# Antibody substitutions against Aphanomyces thioredoxin

The target is thioredoxin from Aphanomyces.

Target sequence: MTVHEKAFESAADFKAEITKPEYNDKLIIVDFTATWCGPCQAIKPALHDLATAEAGVVFFAIDVDDSDGASGELGISAMPTFHAYKNGNKVGEVVGASIDKLKALVATHK

Starting antibody Fv, numbered sequentially along each chain: VH: EVQLQQSGAELVKPGASVKLSCTASGFPIKNHFMHWVKQRPEQGLEWIGRIHIILGLLKYDPKFQGKATITADTSSNTAYLQLSSLTSEDTAVYYCARLGLRGYWGQGTTLTVSS VL: DIVLTQSQKFMSTSVGDRVSVTCKASQNIYKNLAWYQQKPGQSPKALIYSATNRYSGVPDRFTGSGSGTDFTLTISNVQSEDLAEYFCQQSYSIPRTFGGGTKLEIK

Predicted starting complex, target first:
Amino acid sequence: MTVHEKAFESAADFKAEITKPEYNDKLIIVDFTATWCGPCQAIKPALHDLATAEAGVVFFAIDVDDSDGASGELGISAMPTFHAYKNGNKVGEVVGASIDKLKALVATHK
Amino acid sequence: EVQLQQSGAELVKPGASVKLSCTASGFPIKNHFMHWVKQRPEQGLEWIGRIHIILGLLKYDPKFQGKATITADTSSNTAYLQLSSLTSEDTAVYYCARLGLRGYWGQGTTLTVSS
Amino acid sequence: DIVLTQSQKFMSTSVGDRVSVTCKASQNIYKNLAWYQQKPGQSPKALIYSATNRYSGVPDRFTGSGSGTDFTLTISNVQSEDLAEYFCQQSYSIPRTFGGGTKLEIK
């Protein structure tokens, strides 16, 4: 599967999306990213490889310049930041561009 | 309803400083990038910079480093642009804007720098 | 800095016509481009985001197209109220930059 680019006006809109029945019992990894963020762009090839390897895991990319309200409400303060959600609940995070930490987070919760 | 209400026109002398304000209604500014843009008829639109309080991001176009200072006050829901060491080149209309998924612009503040 | 070039500074047209305003970026910005309308004496108004998406309340005669470096705002069935200056703006890099503008006159 690919990394799905998503945009949300608010955290409430984001929460409404991740609670849809199509995501029931699936791990959702959310990449809070920006085009001007070097580390954010550098990790994208590895992130896409992980998304391909983990077909049962849903991957979102949220650009903080577009979804600034949602990102602010969700407390993002560094880029990239990855959140992990399952059944509407945040189950983990990785702050910074570490593909190894992200792989471990996915392995733990998938 | 989202609105950005900017402070009134300013007439100031060269060498002075001025602080322009932009008060938001309909959303908390702490959660959004608040941009400042300068407009002169023959130079068009020039991006000055932006601030996002929660994300902790403050950036300026290098051309405005040292000239412009962008701040924001969450309690009054107001963003500010301070311009220092004013010259005739600072005579312009200044806009605040929220430029995420929705594009909202203030009405503009005319600054005239005249001896 | 990413330079946005709007090669036509002035365009003249008639009510009912179809016109295209172009914007060329100095490097690939993917779809990170917005279009704004500024009527005389008014602040800019957002028309298009992400190259192709119309903001709510914008008439469907305004259409954005393109990606990469070449972008177009098309106004079909031009109306007299479309008298304005049109600007592109890139959201790919810092600093944000604007095109020089295209003034549309309606005969």
């Amino acid at each position: 599967m690919t990394v799905h680019e998503k945009a949300f006006e608010s955290a409430a809109d984001f929460k409404a999306e991740i609670t849809k029945p199509e995501y029931n019992d699936k791990l959702i990894i959310v990449d809070f990213t920006a085009t001007w963020c070097g580390p954010c762009q550098a990790i994208k090839p590895a992130l896409h490889d992980l998304a391909t390897a983990e077909a049962g895991v849903v991957f979102f990319a949220i650009d903080v310049d577009d979804s600034d309200g949602a990102s602010g409400e969700l407390g993002i303060s560094a880029m990239p930041t990855f959140h992990a959600y399952k059944n509407g609940n945040k189950v983990g995070e990785v702050v910074g561009a570490s593909i190894d930490k992200l792989k471990a987070l996915v392995a733990t919760h998938k | 309803e989202v609105q950005l209400q900017q402070s009134g026109a300013e007439l100031v002398k060269p060498g002075a400083s001025v602080k322009l304000s932009c008060t938001a209604s309909g959303f908390p500014i702490k959660n959004h990038f608040m941009h400042w843009v300068k407009q002169r008829p023959e130079q068009g639109l020039e991006w000055i910079g932006r601030i996002h309080i929660i994300l902790g991001l403050l950036k300026y176009d290098p051309k405005f480093q040292g000239k412009a200072t962008i701040t924001a006050d969450t309690s009054s829901n107001t963003a500010y642009l301070q311009l220092s060491s004013l010259t005739s080149e600072d005579t312009a209309v200044y806009y605040c804007a929220r430029l995420g998924l929705r594009g909202y612009w203030g009405q503009g503040t005319t600054l005239t720098v005249s001896s | 800095d990413i330079v946005l070039t709007q090669s036509q500074k002035f365009m003249s047209t008639s009510v009912g016509d179809r016109v295209s305003v172009t914007c060329k970026a100095s490097q690939n910005i993917y779809k990170n481009l917005a279009w704004y309308q500024q009527k005389p004496g008014q602040s800019p108004k957002a028309l298009i985001y992400s190259a192709t998406n119309r903001y709510s309340g914008v008439p469907d005669r305004f259409t954005g197209s393109g990606s990469g470096t070449d972008f177009t705002l098309t106004i079909s069935n031009v109306q007299s109220e479309d008298l304005a200056e049109y600007f592109c703006q890139q959201s790919y890099s810092i600093p944000r930059t604007f095109g020089g503008g295209t003034k549309l006159e309606i005969k």

All structures and binding outcomes here are computational predictions, not measurements.

## Trial 1

In CDR-H1, heavy-chain Asn31 makes a backbone hydrogen bond with target Gly69, while Phe33 packs against target Asp65 and Asp68. What do p.Asn31Leu and p.Phe33Ala do together?

Result: Predicted binding is weaker. Leu31 adds contact with target Gly72 and Glu73, but Ala33 keeps only a backbone hydrogen bond to Asp68. Losing the ring may outweigh the gain.

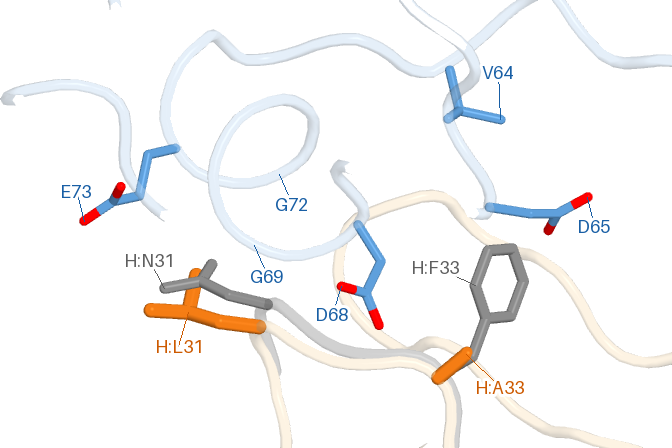
Heavy-chain p.Asn31Leu and p.Phe33Ala near target Asp65, Asp68, Gly69, Gly72 and Glu73, with old side chains gray, new ones orange and target residues blue. Dashes in these pictures mark polar contacts in a single prediction; a bond that most other predictions lack is treated as absent in the text.

## Trial 2

Heavy-chain Gly100 (CDR-H3) grazes target Asp65, Asp66 and Asp68. Light-chain Tyr92 (CDR-L3) rests against target Thr35 and hydrogen-bonds to it through its backbone. How does heavy-chain p.Gly100Tyr with light-chain p.Tyr92Ser fare?

Result: The pair is predicted to be strongly deleterious. No reliable binding arrangement emerges. Crowding at position 100, lost packing at position 92, or both could be responsible.

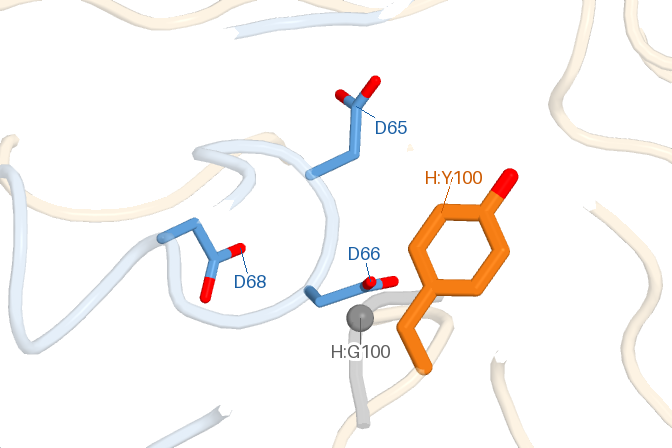
Heavy-chain p.Gly100Tyr beside target Asp65, Asp66 and Asp68.

## Trial 3

Heavy-chain Arg50 (CDR-H2) forms a salt bridge with target Asp65, which Gly100 only brushes. What follows from p.Arg50Pro plus p.Gly100Lys?

Result: Predicted binding is weaker. Pro50 makes no consistent contact. Lys100 meets target Asp65 and forms a salt bridge with Asp66, but heavy-chain Leu101 loses target Ala7, Phe8 and Glu9. Lysine may displace its loop, or proline may distort its strand.

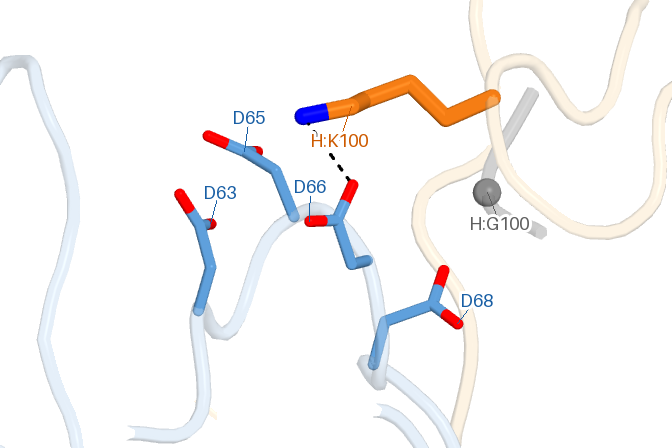
Heavy-chain p.Gly100Lys near target Asp63, Asp65, Asp66 and Asp68.

## Trial 4

Heavy-chain Asn31 engages the target only through its backbone bond with Gly69. What is the effect of p.Asn31Phe?

Result: Predicted binding is stronger, and this design becomes the running best. Phe31 keeps the bond and lies against target Gly72 and Glu73. Glycine leaves the surface of this helix exposed, which probably suits a flat ring.

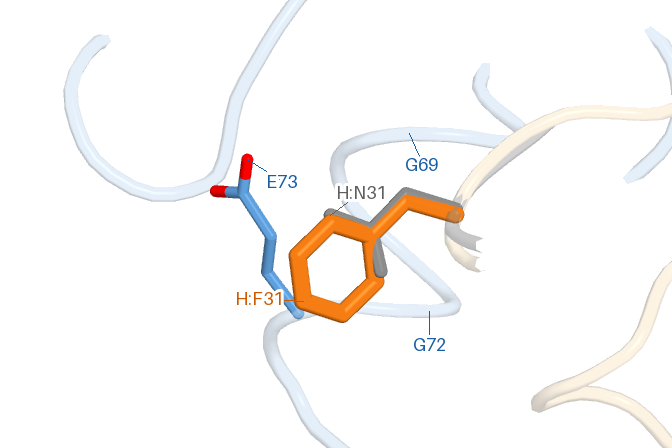
Heavy-chain p.Asn31Phe beside target Gly69, Gly72 and Glu73.

## Trial 5

Heavy-chain Gly100 sits at the edge of target Asp65, Asp66 and Asp68. How does p.Gly100Val change things?

Result: Predicted binding is much weaker, and the complex cannot be modelled with confidence. The loop may need glycine's backbone freedom, and a branched hydrophobic group is a poor neighbour for carboxylates.

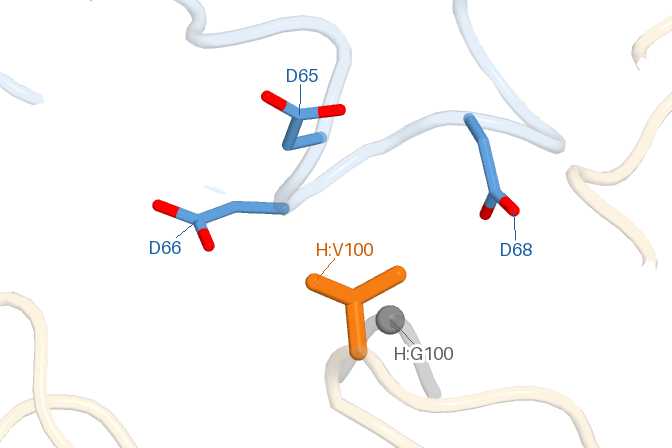
Heavy-chain p.Gly100Val near target Asp65, Asp66 and Asp68.

## Trial 6

Heavy-chain His52 (CDR-H2) hydrogen-bonds to the backbone of target Asp68. What happens with p.His52Asn?

Result: The substitution is predicted to be deleterious. Asn52 has no lasting target contact. Heavy-chain Ile54 and Leu55 pick up target Ser77, but Phe31's bond with Gly69 disappears, as do Ile54's packing on Gly72 and Leu101's on Asp66. The shorter side chain seems to let the interface shift.

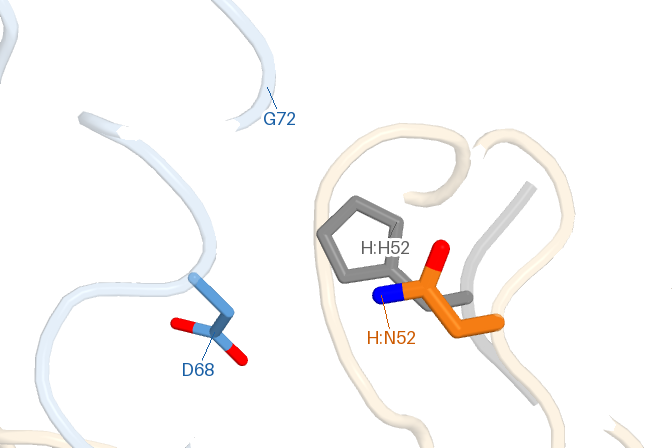
Heavy-chain p.His52Asn near target Asp68 and Gly72.

## Trial 7

Heavy-chain Phe31 covers target Gly72 and Glu73, and Ile54 (CDR-H2) also touches Gly72. What comes of p.Phe31Asn with p.Ile54Asn?

Result: The pair weakens predicted binding. Asn54 still reaches target Gly72, while Asn31 retains only the bond with Gly69. Undoing trial 4 could explain the decline, so the effect of Asn54 is uncertain.

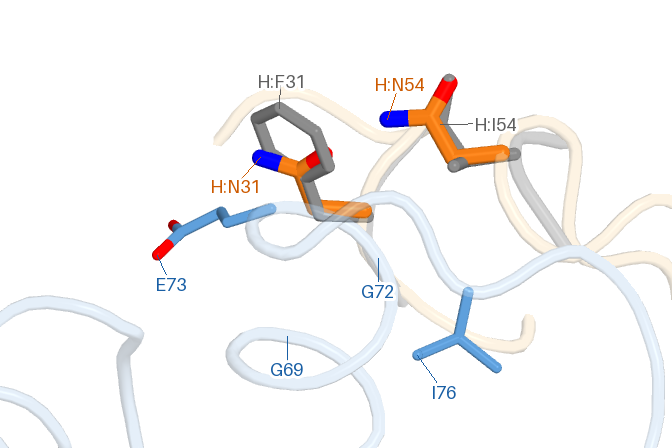
Heavy-chain p.Phe31Asn and p.Ile54Asn near target Gly69, Gly72, Glu73 and Ile76.

## Trial 8

Heavy-chain Phe31 and His52 both hydrogen-bond to the target helix, at Gly69 and Asp68 respectively. How do p.Phe31Asn and p.His52Gln perform together?

Result: Predicted binding is far weaker. No dependable pose is found. The starting design also has Asn31, so Gln52 probably contributes, perhaps because its flexible amide cannot reproduce histidine's geometry.

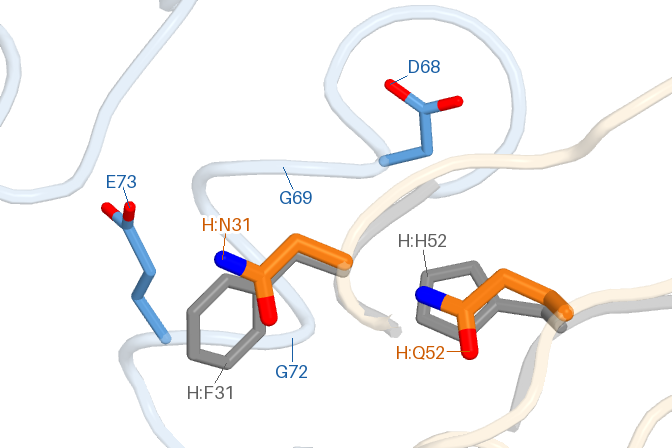
Heavy-chain p.Phe31Asn and p.His52Gln near target Asp68, Gly69, Gly72 and Glu73.

## Trial 9

Heavy-chain Phe33 lies against target Asp65 and Asp68. What does p.Phe33Arg do beside these acidic residues?

Result: It is predicted to be strongly deleterious. The antibody has no convincing placement on the target. Although the charges are complementary, this position appears to need an aromatic ring's shape.

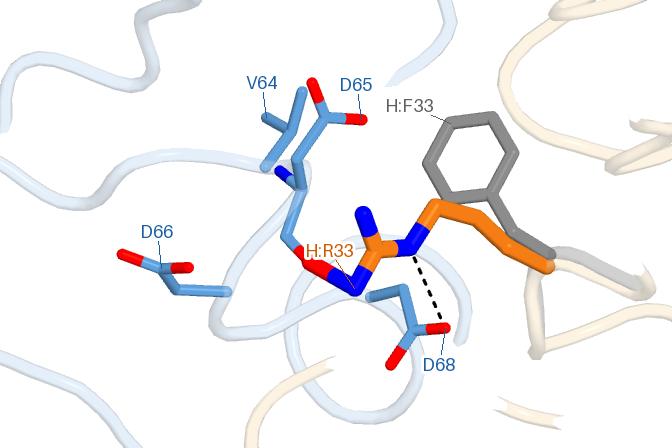
Heavy-chain p.Phe33Arg near target Val64, Asp65, Asp66 and Asp68.

## Trial 10

In the running best, heavy-chain His32 (CDR-H1) packs against target Asp68 and hydrogen-bonds to it. How does p.His32Thr compare?

Result: Predicted binding is weaker. Thr32 scarcely reaches target Asp68. Heavy-chain Arg98 gains a salt bridge with that residue, but His52 loses its bond to it. Threonine is probably too short to replace the ring.

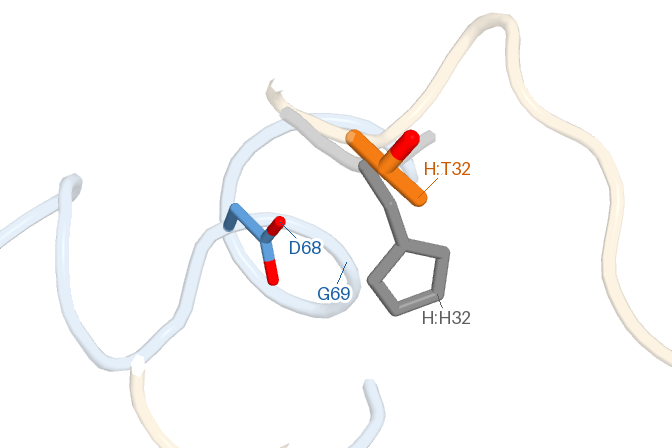
Heavy-chain p.His32Thr beside target Asp68 and Gly69.

## Trial 11

Heavy-chain Leu55 (CDR-H2) contacts target Val64 and Ile76, and light-chain Arg96 (CDR-L3) forms a salt bridge with target Asp65. What follows from heavy-chain p.Leu55Val with light-chain p.Arg96Tyr?

Result: Together they make predicted binding much weaker. The modelled pose is unreliable. Valine shortens a hydrophobic side chain and tyrosine removes a charge, and either could be the cause.

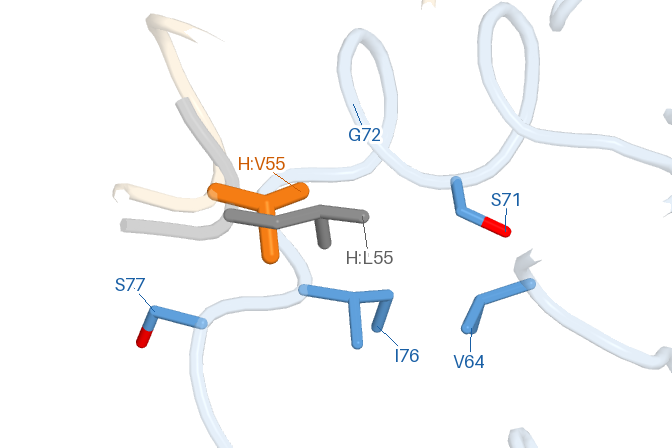
Heavy-chain p.Leu55Val near target Val64, Gly72, Ile76 and Ser77.

## Trial 12

Heavy-chain Leu101 (CDR-H3) packs against target Ala7, Phe8, Glu9 and Asp66, and shares a backbone hydrogen bond with Asp66. What does the isomeric substitution p.Leu101Ile do?

Result: It is predicted to be deleterious. Ile101 keeps all these contacts, and heavy-chain Arg98 gains a salt bridge with target Glu9, so the contacts do not explain the decline.

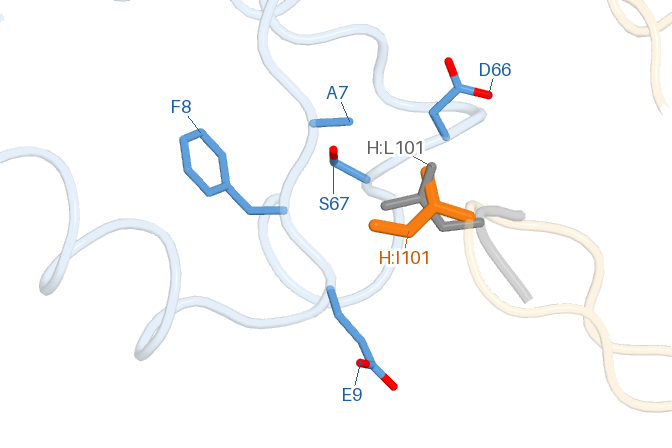
Heavy-chain p.Leu101Ile beside target Ala7, Phe8, Glu9 and Asp66.

## Trial 13

Heavy-chain Arg50 pairs with target Asp65, while Ile54 rests on target Gly72. What is the effect of p.Arg50Phe plus p.Ile54Val?

Result: Predicted binding is stronger, and both substitutions join the running best. Phe50 trades the salt bridge for packing against target Trp36, and Val54 still touches Gly72. Heavy-chain Leu101 loses its bond with target Asp66, and Arg102 its packing on Glu9. Aromatic contact may more than repay these losses, though neither substitution is tested alone.

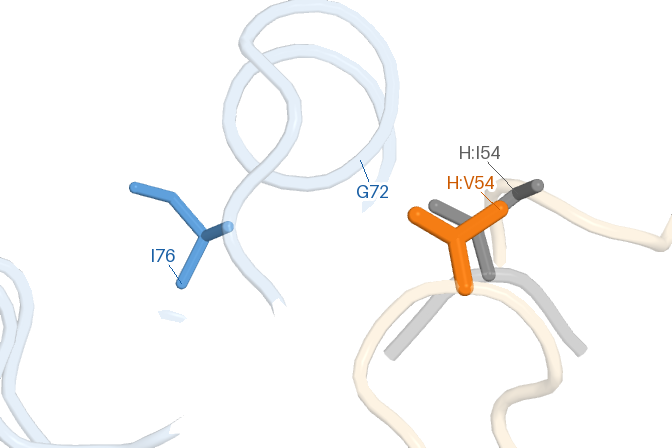
Heavy-chain p.Ile54Val near target Gly72 and Ile76.

## Trial 14

Heavy-chain His32 touches and hydrogen-bonds to target Asp68, whereas Gly103 (CDR-H3) has no regular target contact. How do p.His32Tyr and p.Gly103Ala fare?

Result: The pair is predicted to be beneficial and is carried into the running best. Tyr32 gives up the hydrogen bond but covers target Asp68 and Gly69, while Ala103 stays clear of the target. Heavy-chain Leu101 and Arg102 recover the contacts lost in trial 13. The larger ring, a steadier CDR-H3, or both may account for the gain.

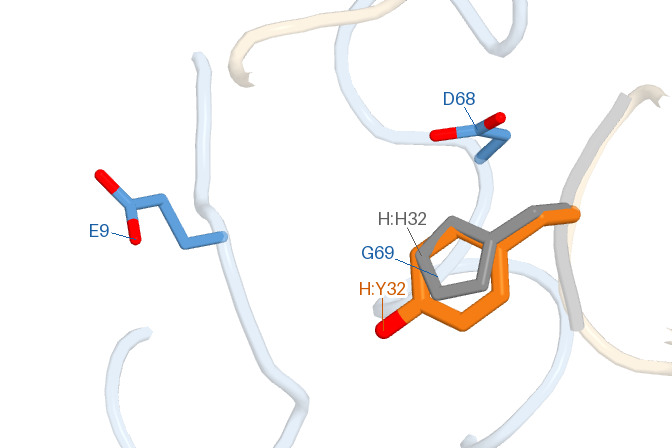
Heavy-chain p.His32Tyr near target Glu9, Asp68 and Gly69.

## Trial 15

Heavy-chain Leu55 sits against the hydrophobic target residues Val64 and Ile76. What happens with p.Leu55Trp?

Result: Predicted binding is far weaker. Trp55 keeps both contacts and adds target Ser77 and Met79, but heavy-chain Val54 leaves Gly72. The bulky ring may push the loop out of position despite touching more residues.

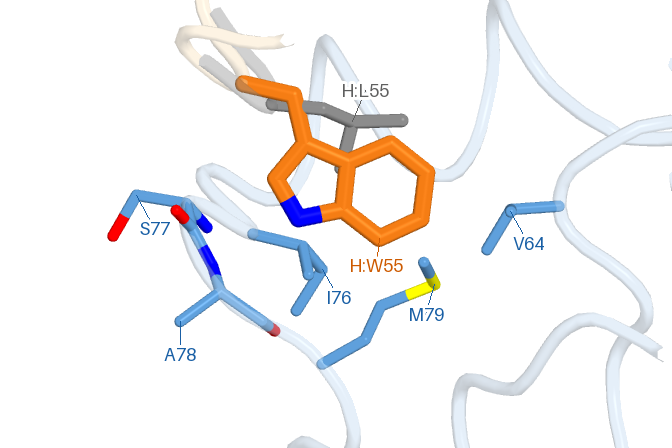
Heavy-chain p.Leu55Trp beside target Val64, Ile76, Ser77 and Met79.

## Trial 16

Heavy-chain Phe33 now contacts target Trp36, Val64, Asp65 and Asp68, while Leu101 meets target Ala7, Phe8, Glu9 and Asp66. What do p.Phe33Tyr and p.Leu101Tyr do together?

Result: The pair is predicted to be roughly neutral, and the running best stands. Tyr33 hydrogen-bonds to target Asp65 but loses its backbone bond to Asp68, and both it and heavy-chain Phe50 lose Trp36. Tyr101 keeps leucine's contacts and adds a backbone bond to target Asp68, while heavy-chain Val54 gains Gly75. Gains and losses may cancel.

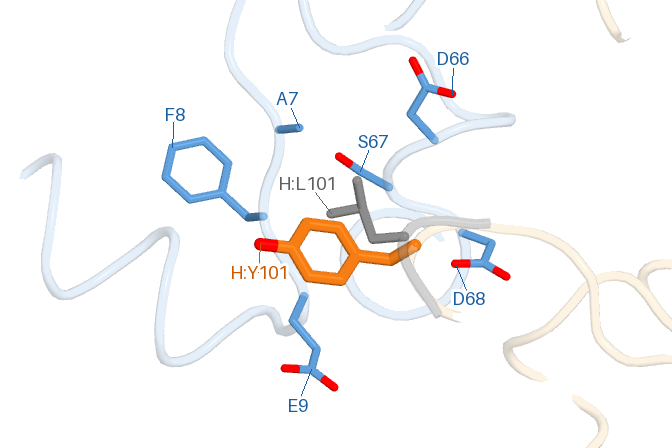
Heavy-chain p.Leu101Tyr near target Ala7, Phe8, Glu9, Asp66 and Asp68.

## Trial 17

Heavy-chain Phe31 lies over target Gly72 and Glu73, and Leu101 spans target Ala7, Phe8, Glu9 and Asp66. How does p.Phe31Asn with p.Leu101Ser compare?

Result: Predicted binding is weaker. Asn31 loses target Glu73, and Ser101 touches only Glu9. Heavy-chain Arg102 stops packing against Glu9, although Val54 gains Gly75. Both smaller side chains cover less surface, so both may contribute.

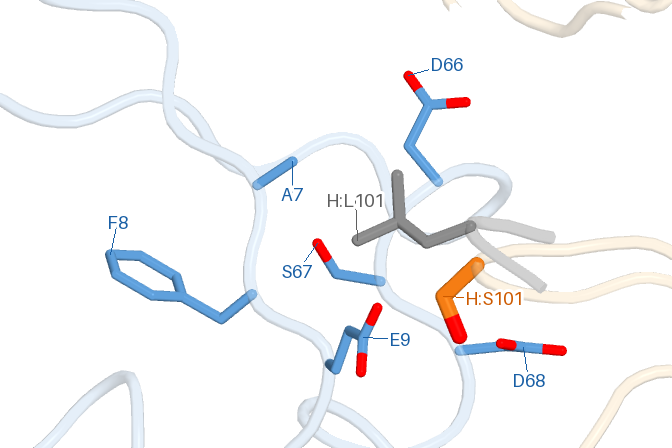
Heavy-chain p.Leu101Ser near target Ala7, Phe8, Glu9 and Asp66.

## The overall best design

The design from trial 14 is the overall best, carrying heavy-chain p.Asn31Phe, p.His32Tyr, p.Arg50Phe, p.Ile54Val and p.Gly103Ala. Its interface is modelled with confidence, and its predicted binding is far stronger than that of the starting design.

Final sequence: VH: EVQLQQSGAELVKPGASVKLSCTASGFPIKFYFMHWVKQRPEQGLEWIGFIHIVLGLLKYDPKFQGKATITADTSSNTAYLQLSSLTSEDTAVYYCARLGLRAYWGQGTTLTVSS VL: DIVLTQSQKFMSTSVGDRVSVTCKASQNIYKNLAWYQQKPGQSPKALIYSATNRYSGVPDRFTGSGSGTDFTLTISNVQSEDLAEYFCQQSYSIPRTFGGGTKLEIK

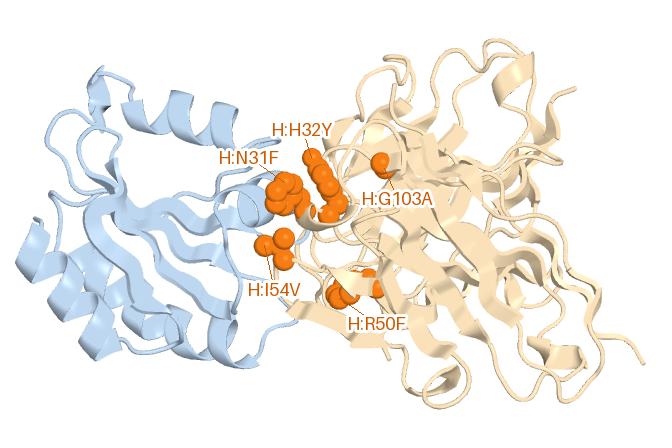
The whole final complex, with the target pale blue, the antibody pale orange and side chains that differ from the start as orange spheres.

## What this target wants from a binder

The predictions favor aromatic rings at heavy-chain positions 31 to 33, covering the target helix from Asp68 to Glu73 and nearby Val64 and Asp65. Heavy-chain Phe50 and Leu57 and light-chain Ile94 provide hydrophobic packing against target Trp36, and light-chain Tyr92 meets Thr35.

Elsewhere on the heavy chain, they favor moderate sizes: valine at 54 against target Gly72, leucine at 55 against Val64 and Ile76, and leucine at 101 against Ala7, Phe8, Glu9 and Asp66. Tyrosines at 33 and 101 are tolerated as a pair. The salt bridges that remain link heavy-chain Arg102 to target Glu9 and light-chain Arg96 to target Asp65.

The predictions also favor keeping heavy-chain Gly100 and His52, although His52 has no steady target contact in the final design. They argue against heavy-chain threonine at 32, arginine at 33, tryptophan at 55 and isoleucine at 101. On this acidic surface, shape appears to matter more than added positive charge or additional contacts.